Interviewer: The target is a DUF1816 domain-containing protein from an unclassified Pseudanabaena.

Target sequence: MGLENPNEHRSDRFNCPQWWIELFTAKPFCLYYFGAFQTFQEARILKQGFKQDLLDEGASIVCLTIKYCSPNQVTIPCSELTSQEFERLLSEVSDN

Starting minibinder: SEEEVKKLREKYLKILEELSEGVPESLKEKLKKLLSSEEAKDFFSKLKEFDFDPEEVIEVMIKMVQQGYSSEKILSIVDKFLEESAKQ

The two are predicted to dock like this:
């Protein structure tokens, strides 16, 4: 019974943006992505747990954002952030 | 205490010297002036309460100064990072 689309033989891994929790921390200064989630609501429900996990490890939360994206790396120390990404994060912190 | 703030400031200045070897001298002096300033006193008072890694703080400051941030903005942003941390 499991009729399949004939095109399913091909790899479909070339672009898959989904919902992610983006967390920027201090102690260490680091950018984390947790996910992927199928919906914004799913990320919203789970975000407090991921936040608490980082707090339990001794980190401090600088900002948390739920984003529709495809991160290439899910743990990025501040030293490895691109200039563009670093400026975006600083802008988000300083404009509040 | 004021003595603890002075020791922390001296520690940060030493780490800046160690980590800034490839940084243009004018930018390094800008950060030295910032860390030595009266405006930084409040910043160091907060730092002694929150066990931050001084090398990480200095690396962030170096990155900001290399991207053209003013000394005032650098101190303000890092201070805001510390304040957000304190809310946790």
């Amino acid at each position: 019974m499991g009729l399949e689309n004939p095109n399913e033989h091909r790899s479909d891994r070339f672009n898959c943006p989904q919902w992610w929790i983006e967390l920027f921390t201090a102690k260490p200064f680091c950018l984390y992505y947790f996910g992927a989630f199928q919906t914004f609501q799913e990320a919203r429900i789970l975000k407090q747990g991921f936040k608490q996990d980082l707090l339990d490890e001794g980190a401090s939360i600088v900002c948390l954002t739920i984003k529709y994206c495809s991160p290439n790396q899910v743990t990025i120390p501040c030293s490895e952030l691109t200039s563009q990404e670093f400026e975006r994060l600083l802008s988000e912190v300083s404009d509040n | 205490s004021e003595e603890e703030v002075k020791k922390l400031r001296e520690k940060y200045l030493k780490i800046l010297e160690e980590l800034s070897e490839g940084v243009p001298e004018s930018l390094k002096e800008k950060l030295k002036k910032l860390l030595s300033s009266e405006e930084a006193k409040d910043f160091f008072s907060k730092l002694k309460e929150f066990d931050f890694d001084p090398e990480e703080v200095i690396e962030v400051m170096i990155k900001m100064v290399q991207q053209g941030y003013s000394s005032e903005k650098i101190l303000s942003i890092v201070d805001k990072f510390l304040e957000e941390s304190a809310k946790q």

Designer: Nothing here is measured; all structures and effects on binding are a model's predictions.

Interviewer: What happens on changing binder lysine 73 to glutamine and lysine 80 to phenylalanine?

Designer: The pair is expected to hurt, so the start remains the working design. Lys73 grazes target Ser94, and Lys80 rests against target Val93. The mutant cannot be placed reliably on the target, leaving no contacts to explain the result.

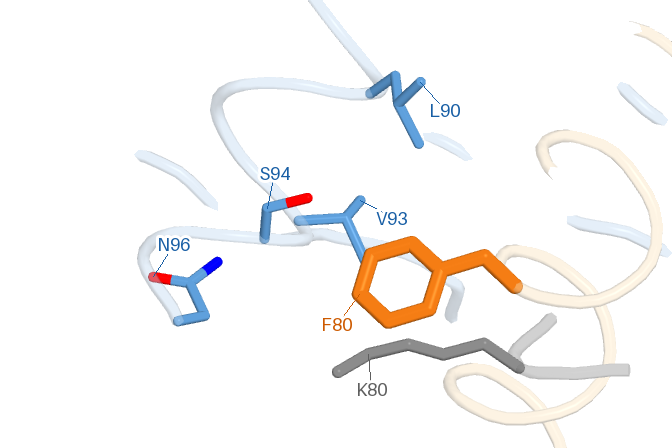
Lysine 80 to phenylalanine, with the old side chain gray, the new one orange, and target Leu90, Val93, Ser94 and Asn96 blue. Dashes in these pictures mark polar contacts in a single prediction; the text goes by what most predictions agree on, which may be fewer bonds.

Interviewer: And glutamate 56 to valine with methionine 64 to leucine?

Designer: This is expected to be a weaker binder and is dropped. Valine's side chain cannot replace Glu56's hydrogen bond to the backbone of target Phe29, and leucine may fit target Phe86 and Leu90 differently from Met64. With the placement again uncertain, these are only guesses.

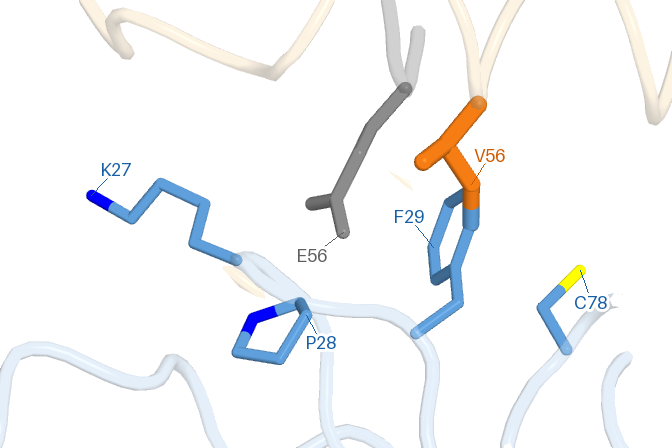
Glutamate 56 to valine, beside target Lys27, Pro28, Phe29 and Cys78.

Interviewer: What about methionine 64 to serine?

Designer: That is expected to help greatly, giving a new working design. Methionine lies against target Phe86 and Leu90, whereas serine only brushes Phe86. Binder Lys63 settles against target Leu81, though contacts elsewhere are lost. Perhaps a small residue lets the helix seat better, but the contacts hardly explain so large a gain.

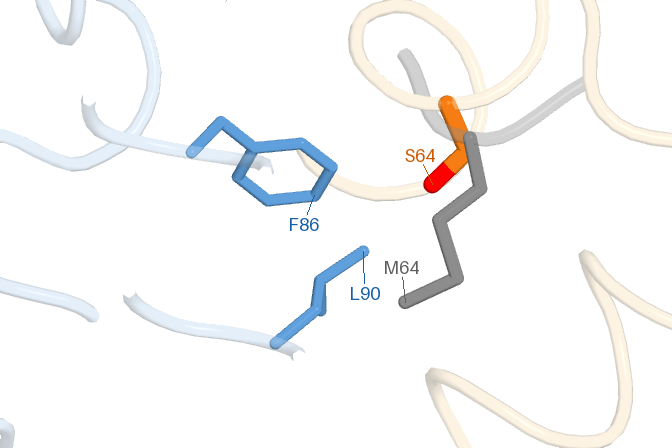
Methionine 64 to serine, near target Phe86 and Leu90.

Interviewer: How does phenylalanine 50 to leucine fare?

Designer: It is expected to hurt, so phenylalanine stays. Phe50 has no lasting target contact here, leucine just grazes target Lys27, and binder Lys63 picks up target Ser79. None of that explains the setback.

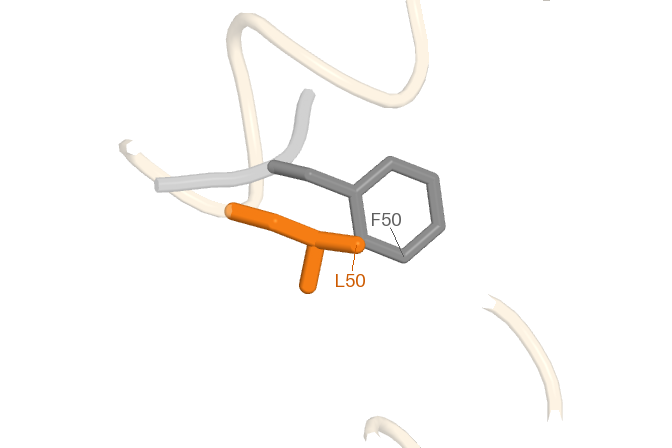
Phenylalanine 50 to leucine, with no target residue close enough to draw.

Interviewer: Lysine 63 to arginine, together with glutamine 67 to leucine?

Designer: A weaker binder is expected, and neither is kept. Arginine retains the hydrogen bond to target Leu81's backbone but leans on target Ser79 instead of Leu81 and Phe86. Leucine still meets target Ser83 and Phe86, yet lacks the amide for glutamine's hydrogen bonds to Ser83. Either change could be responsible.

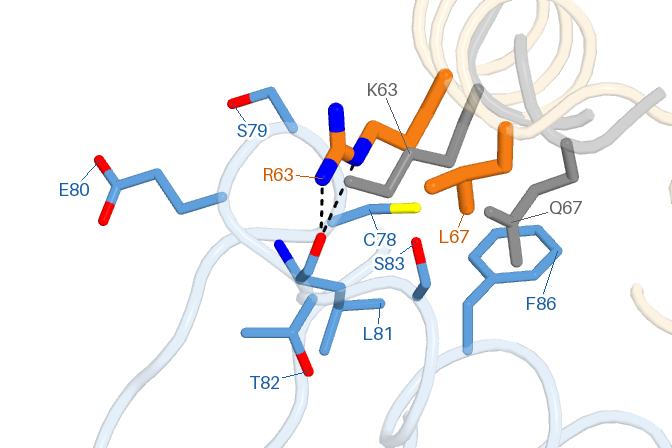
Lysine 63 to arginine and glutamine 67 to leucine, with target Ser79, Leu81, Ser83 and Phe86.

Interviewer: The next step takes glutamate 56 to aspartate and serine 85 to threonine.

Designer: Together they are expected to help, and both carry forward. The shorter aspartate stays against target Pro28 and Phe29 but loses the backbone hydrogen bond. Threonine, with its extra methyl, sits against target Ser60 and Val62, which serine only skims, and binder Phe81 regains Val62. A closer fit to that strand may be the benefit, though neither mutation is isolated.

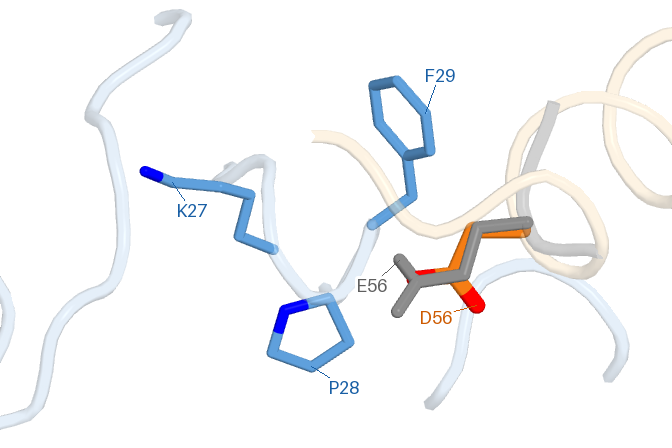
Glutamate 56 to aspartate, beside target Lys27, Pro28 and Phe29.

Interviewer: What of valine 60 to phenylalanine with phenylalanine 81 to isoleucine?

Designer: This is expected to be a stronger binder and becomes the working design. Where Val60 meets only target Phe29, the new ring also reaches target Phe86 and Leu90. Ile81 keeps target Phe29 and Val62 while giving up Phe24, Leu90 and Val93. In effect an aromatic ring moves between binder helices, possibly covering this hydrophobic patch better.

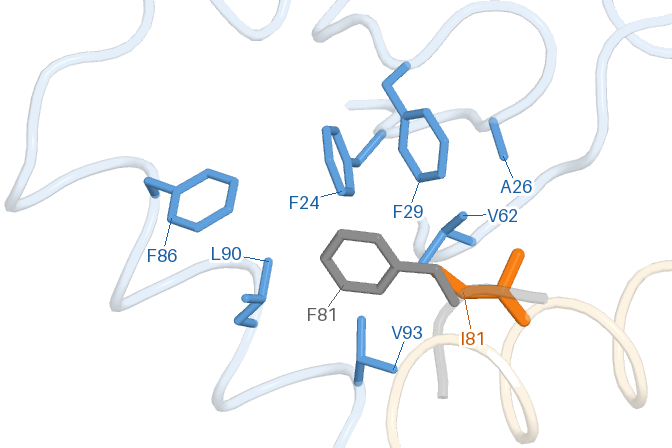
Phenylalanine 81 to isoleucine, among target Phe24, Phe29, Val62, Leu90 and Val93.

Interviewer: Then lysine 80 to leucine and glutamine 88 to methionine?

Designer: They are expected to hurt badly and are discarded. Leucine touches target Val93 as lysine does. Methionine keeps target Leu55 and Ile61 but loses glutamine's hydrogen bond to the Ile61 backbone. That suggests a polar anchor matters here, although removing lysine's charge may contribute.

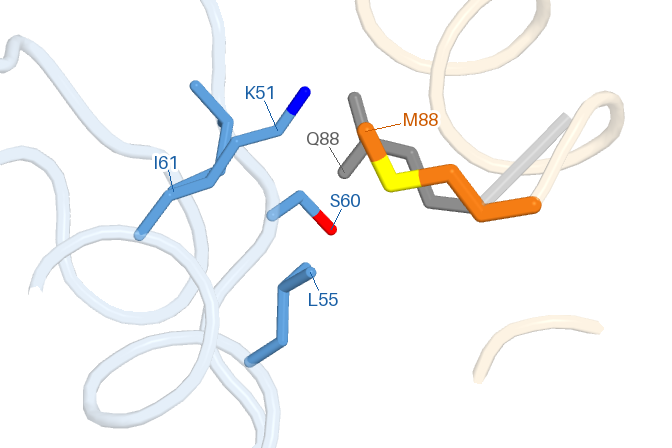
Glutamine 88 to methionine, with target Lys51, Leu55, Ser60 and Ile61.

Interviewer: Valine 78 to isoleucine?

Designer: Binding is expected to be about the same, and valine stays. Neither residue holds a contact with the target, so the added carbon presumably matters little.

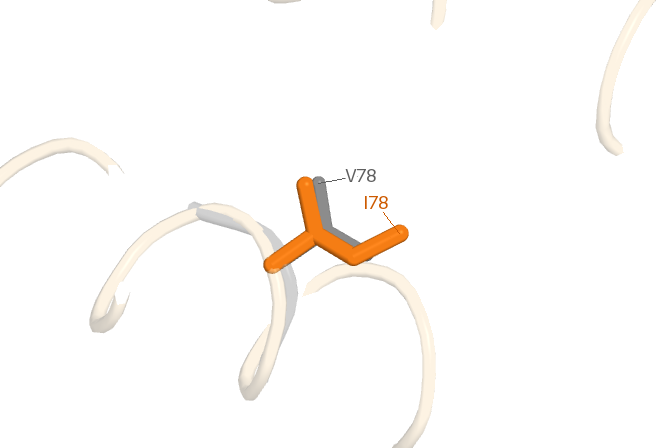
Valine 78 to isoleucine, with no target residue near enough to show.

Interviewer: How about phenylalanine 60 to valine plus glutamine 67 to leucine?

Designer: That is expected to be a much weaker binder, so the working design stands. Valine keeps target Phe29 and Phe86 but falls short of Leu90, while leucine again forfeits hydrogen bonding to target Ser83. Bonds to target Lys27 and Phe29 disappear too. Both hydrophobic and polar losses may count.

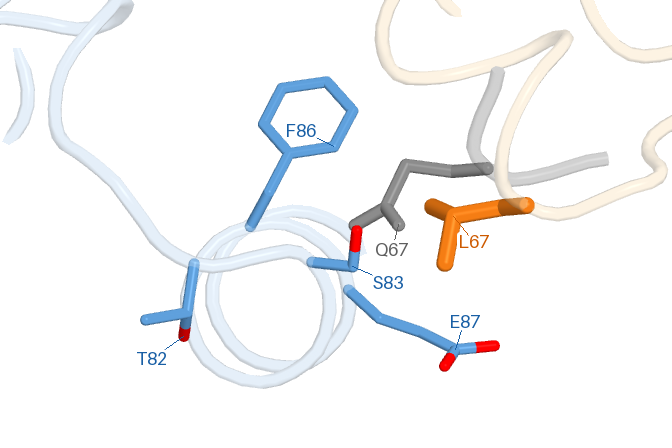
Glutamine 67 to leucine, near target Thr82, Ser83, Phe86 and Glu87.

Interviewer: And aspartate 56 to isoleucine with lysine 63 to isoleucine?

Designer: This step is expected to hurt severely and is not kept. In the working design, Asp56 and Lys63 hydrogen-bond to the target backbone at Phe29 and Leu81, respectively. Both isoleucines still touch the target, but their hydrocarbon side chains cannot make those bonds, probably leaving backbone groups without partners.

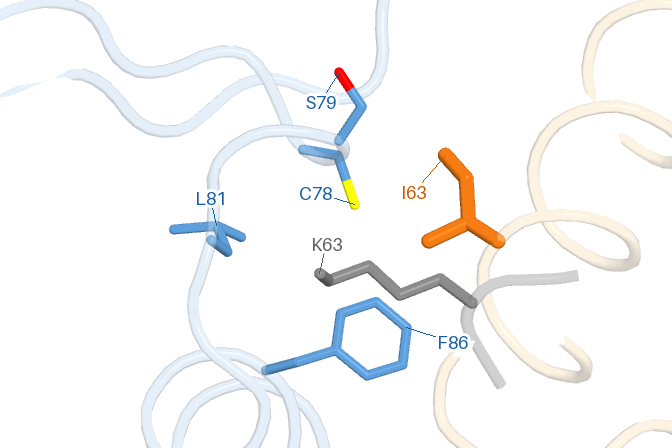
Lysine 63 to isoleucine, beside target Cys78, Ser79, Leu81 and Phe86.

Interviewer: What about lysine 63 to tryptophan and isoleucine 77 to threonine?

Designer: Weaker binding is expected, so both are dropped. Tryptophan keeps the bond to target Leu81's backbone and adds one to Cys78's. However, Thr77 trades target Leu90 for Phe86, and binder Asp56 loses its contact with target Pro28 and its bond to Phe29. Gains along one side may come at the other's expense.

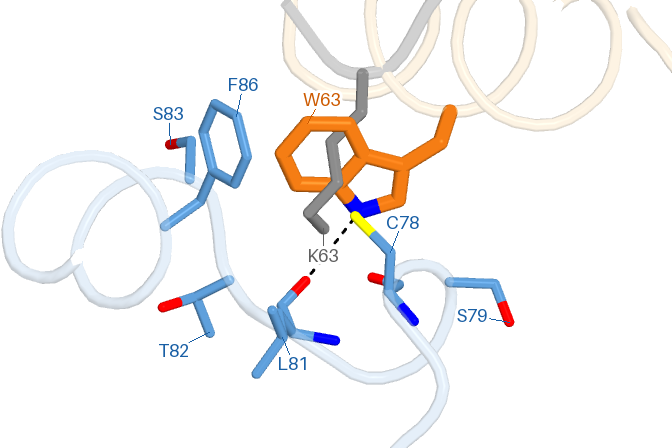
Lysine 63 to tryptophan, with target Cys78, Ser79, Leu81, Ser83 and Phe86.

Interviewer: Next, phenylalanine 50 to leucine with glutamate 84 to isoleucine.

Designer: The combination is expected to help, and both join the working design. Position 50 bonds to target Lys27 through its backbone either way. Glu84 grazes target Ile61, and isoleucine also brushes Ser60 and Val62. Since Leu50 alone is expected to hurt in an earlier design, Ile84 may be the useful mutation, perhaps suiting that largely hydrophobic strand. But the backgrounds differ, and the contacts say little.

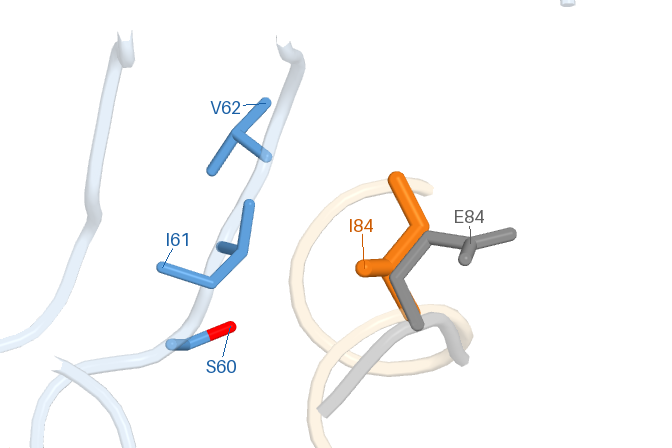
Glutamate 84 to isoleucine, alongside target Ser60, Ile61 and Val62.

Interviewer: Phenylalanine 52 to alanine and tyrosine 69 to lysine?

Designer: These are expected to hurt and are set aside. Phe52 covers target Ala26, Lys27 and Phe29, all lost with alanine. Tyr69 lies against target Phe86 and Leu90, whereas lysine forms a salt bridge with target Glu87. The charge pair apparently cannot make up for removing both rings.

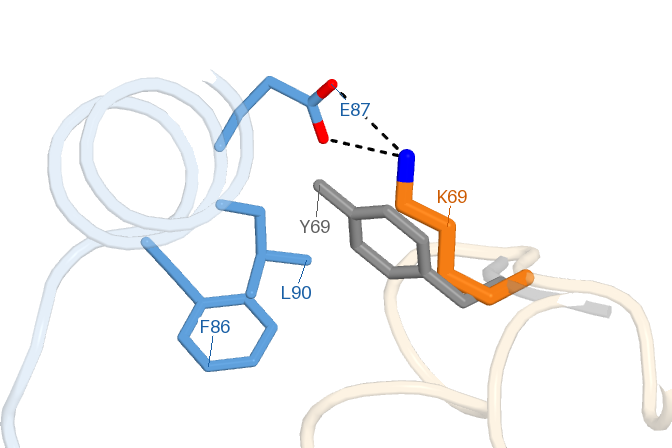
Tyrosine 69 to lysine, near target Phe86, Glu87 and Leu90.

Interviewer: What does valine 57 to isoleucine do?

Designer: It is expected to weaken binding, so valine remains. Isoleucine presses on target Phe29, which valine only skims, but the binder shifts and its Phe60 loses target Phe29 and Leu90. There seems to be no room for extra bulk.

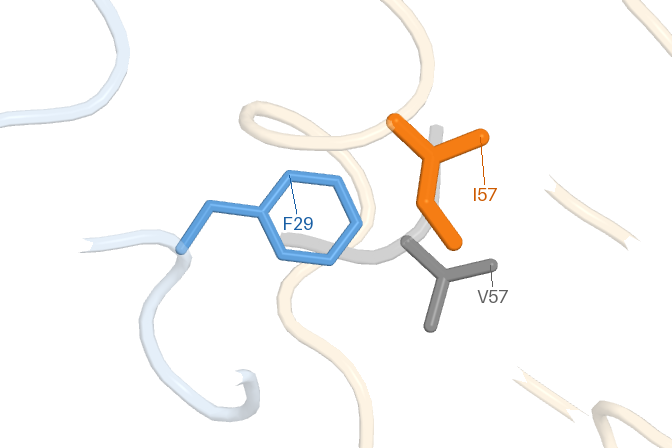
Valine 57 to isoleucine, beside target Phe29.

Interviewer: And isoleucine 81 to alanine with glutamine 88 to glycine?

Designer: This is expected to be a weaker binder and is not adopted. Alanine keeps target Phe29 but loses Val62. Glycine merely grazes target Leu55, without glutamine's hydrogen bonds to Ser60 and Ile61. Both truncations plausibly loosen the hold on that strand.

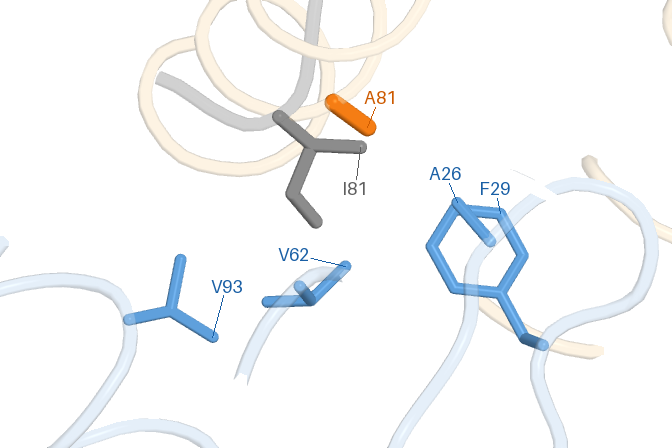
Isoleucine 81 to alanine, with target Ala26, Phe29, Val62 and Val93.

Interviewer: Which design comes out best overall?

Designer: The one carrying Leu50, Asp56, Phe60, Ser64, Ile81, Ile84 and Thr85. It is expected to be a much stronger binder than the start, and its interface is predicted with confidence.

Its sequence: SEEEVKKLREKYLKILEELSEGVPESLKEKLKKLLSSEEAKDFFSKLKELDFDPEDVIEFMIKSVQQGYSSEKILSIVDKILEITAKQ

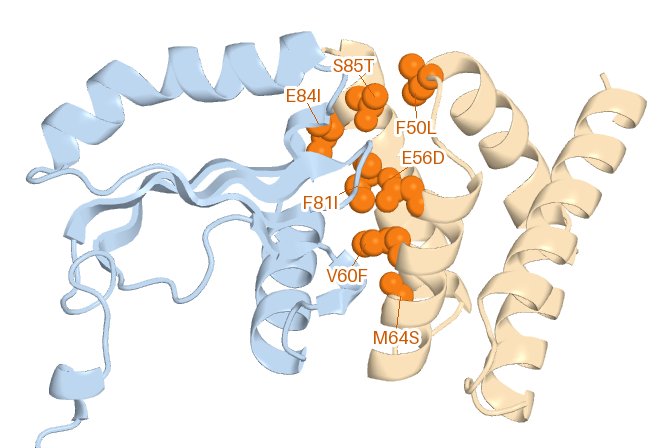
The final complex, with the target pale blue, the binder pale orange, and side chains that differ from the start as orange spheres.

Interviewer: So what does this target want from a binder?

Designer: The predictions favor hydrophobic cover for target Phe29, Phe86 and Leu90, from aromatic rings at binder positions 52, 60 and 69 and isoleucines at 77 and 81, with a small serine at 64. Around that core they favor hydrogen bonds: binder Asp56, Lys63 and Gln88 to the target backbone at Phe29, Leu81 and Ile61, and binder Gln67 and Thr85 to target Ser83 and Ser60.

They disfavor replacing the polar residues at 56, 63, 67 and 88 with hydrophobic ones, stripping those rings, or adding bulk at 57. Most of this rests on paired mutations, so the overall pattern is firmer than any one residue's share in it.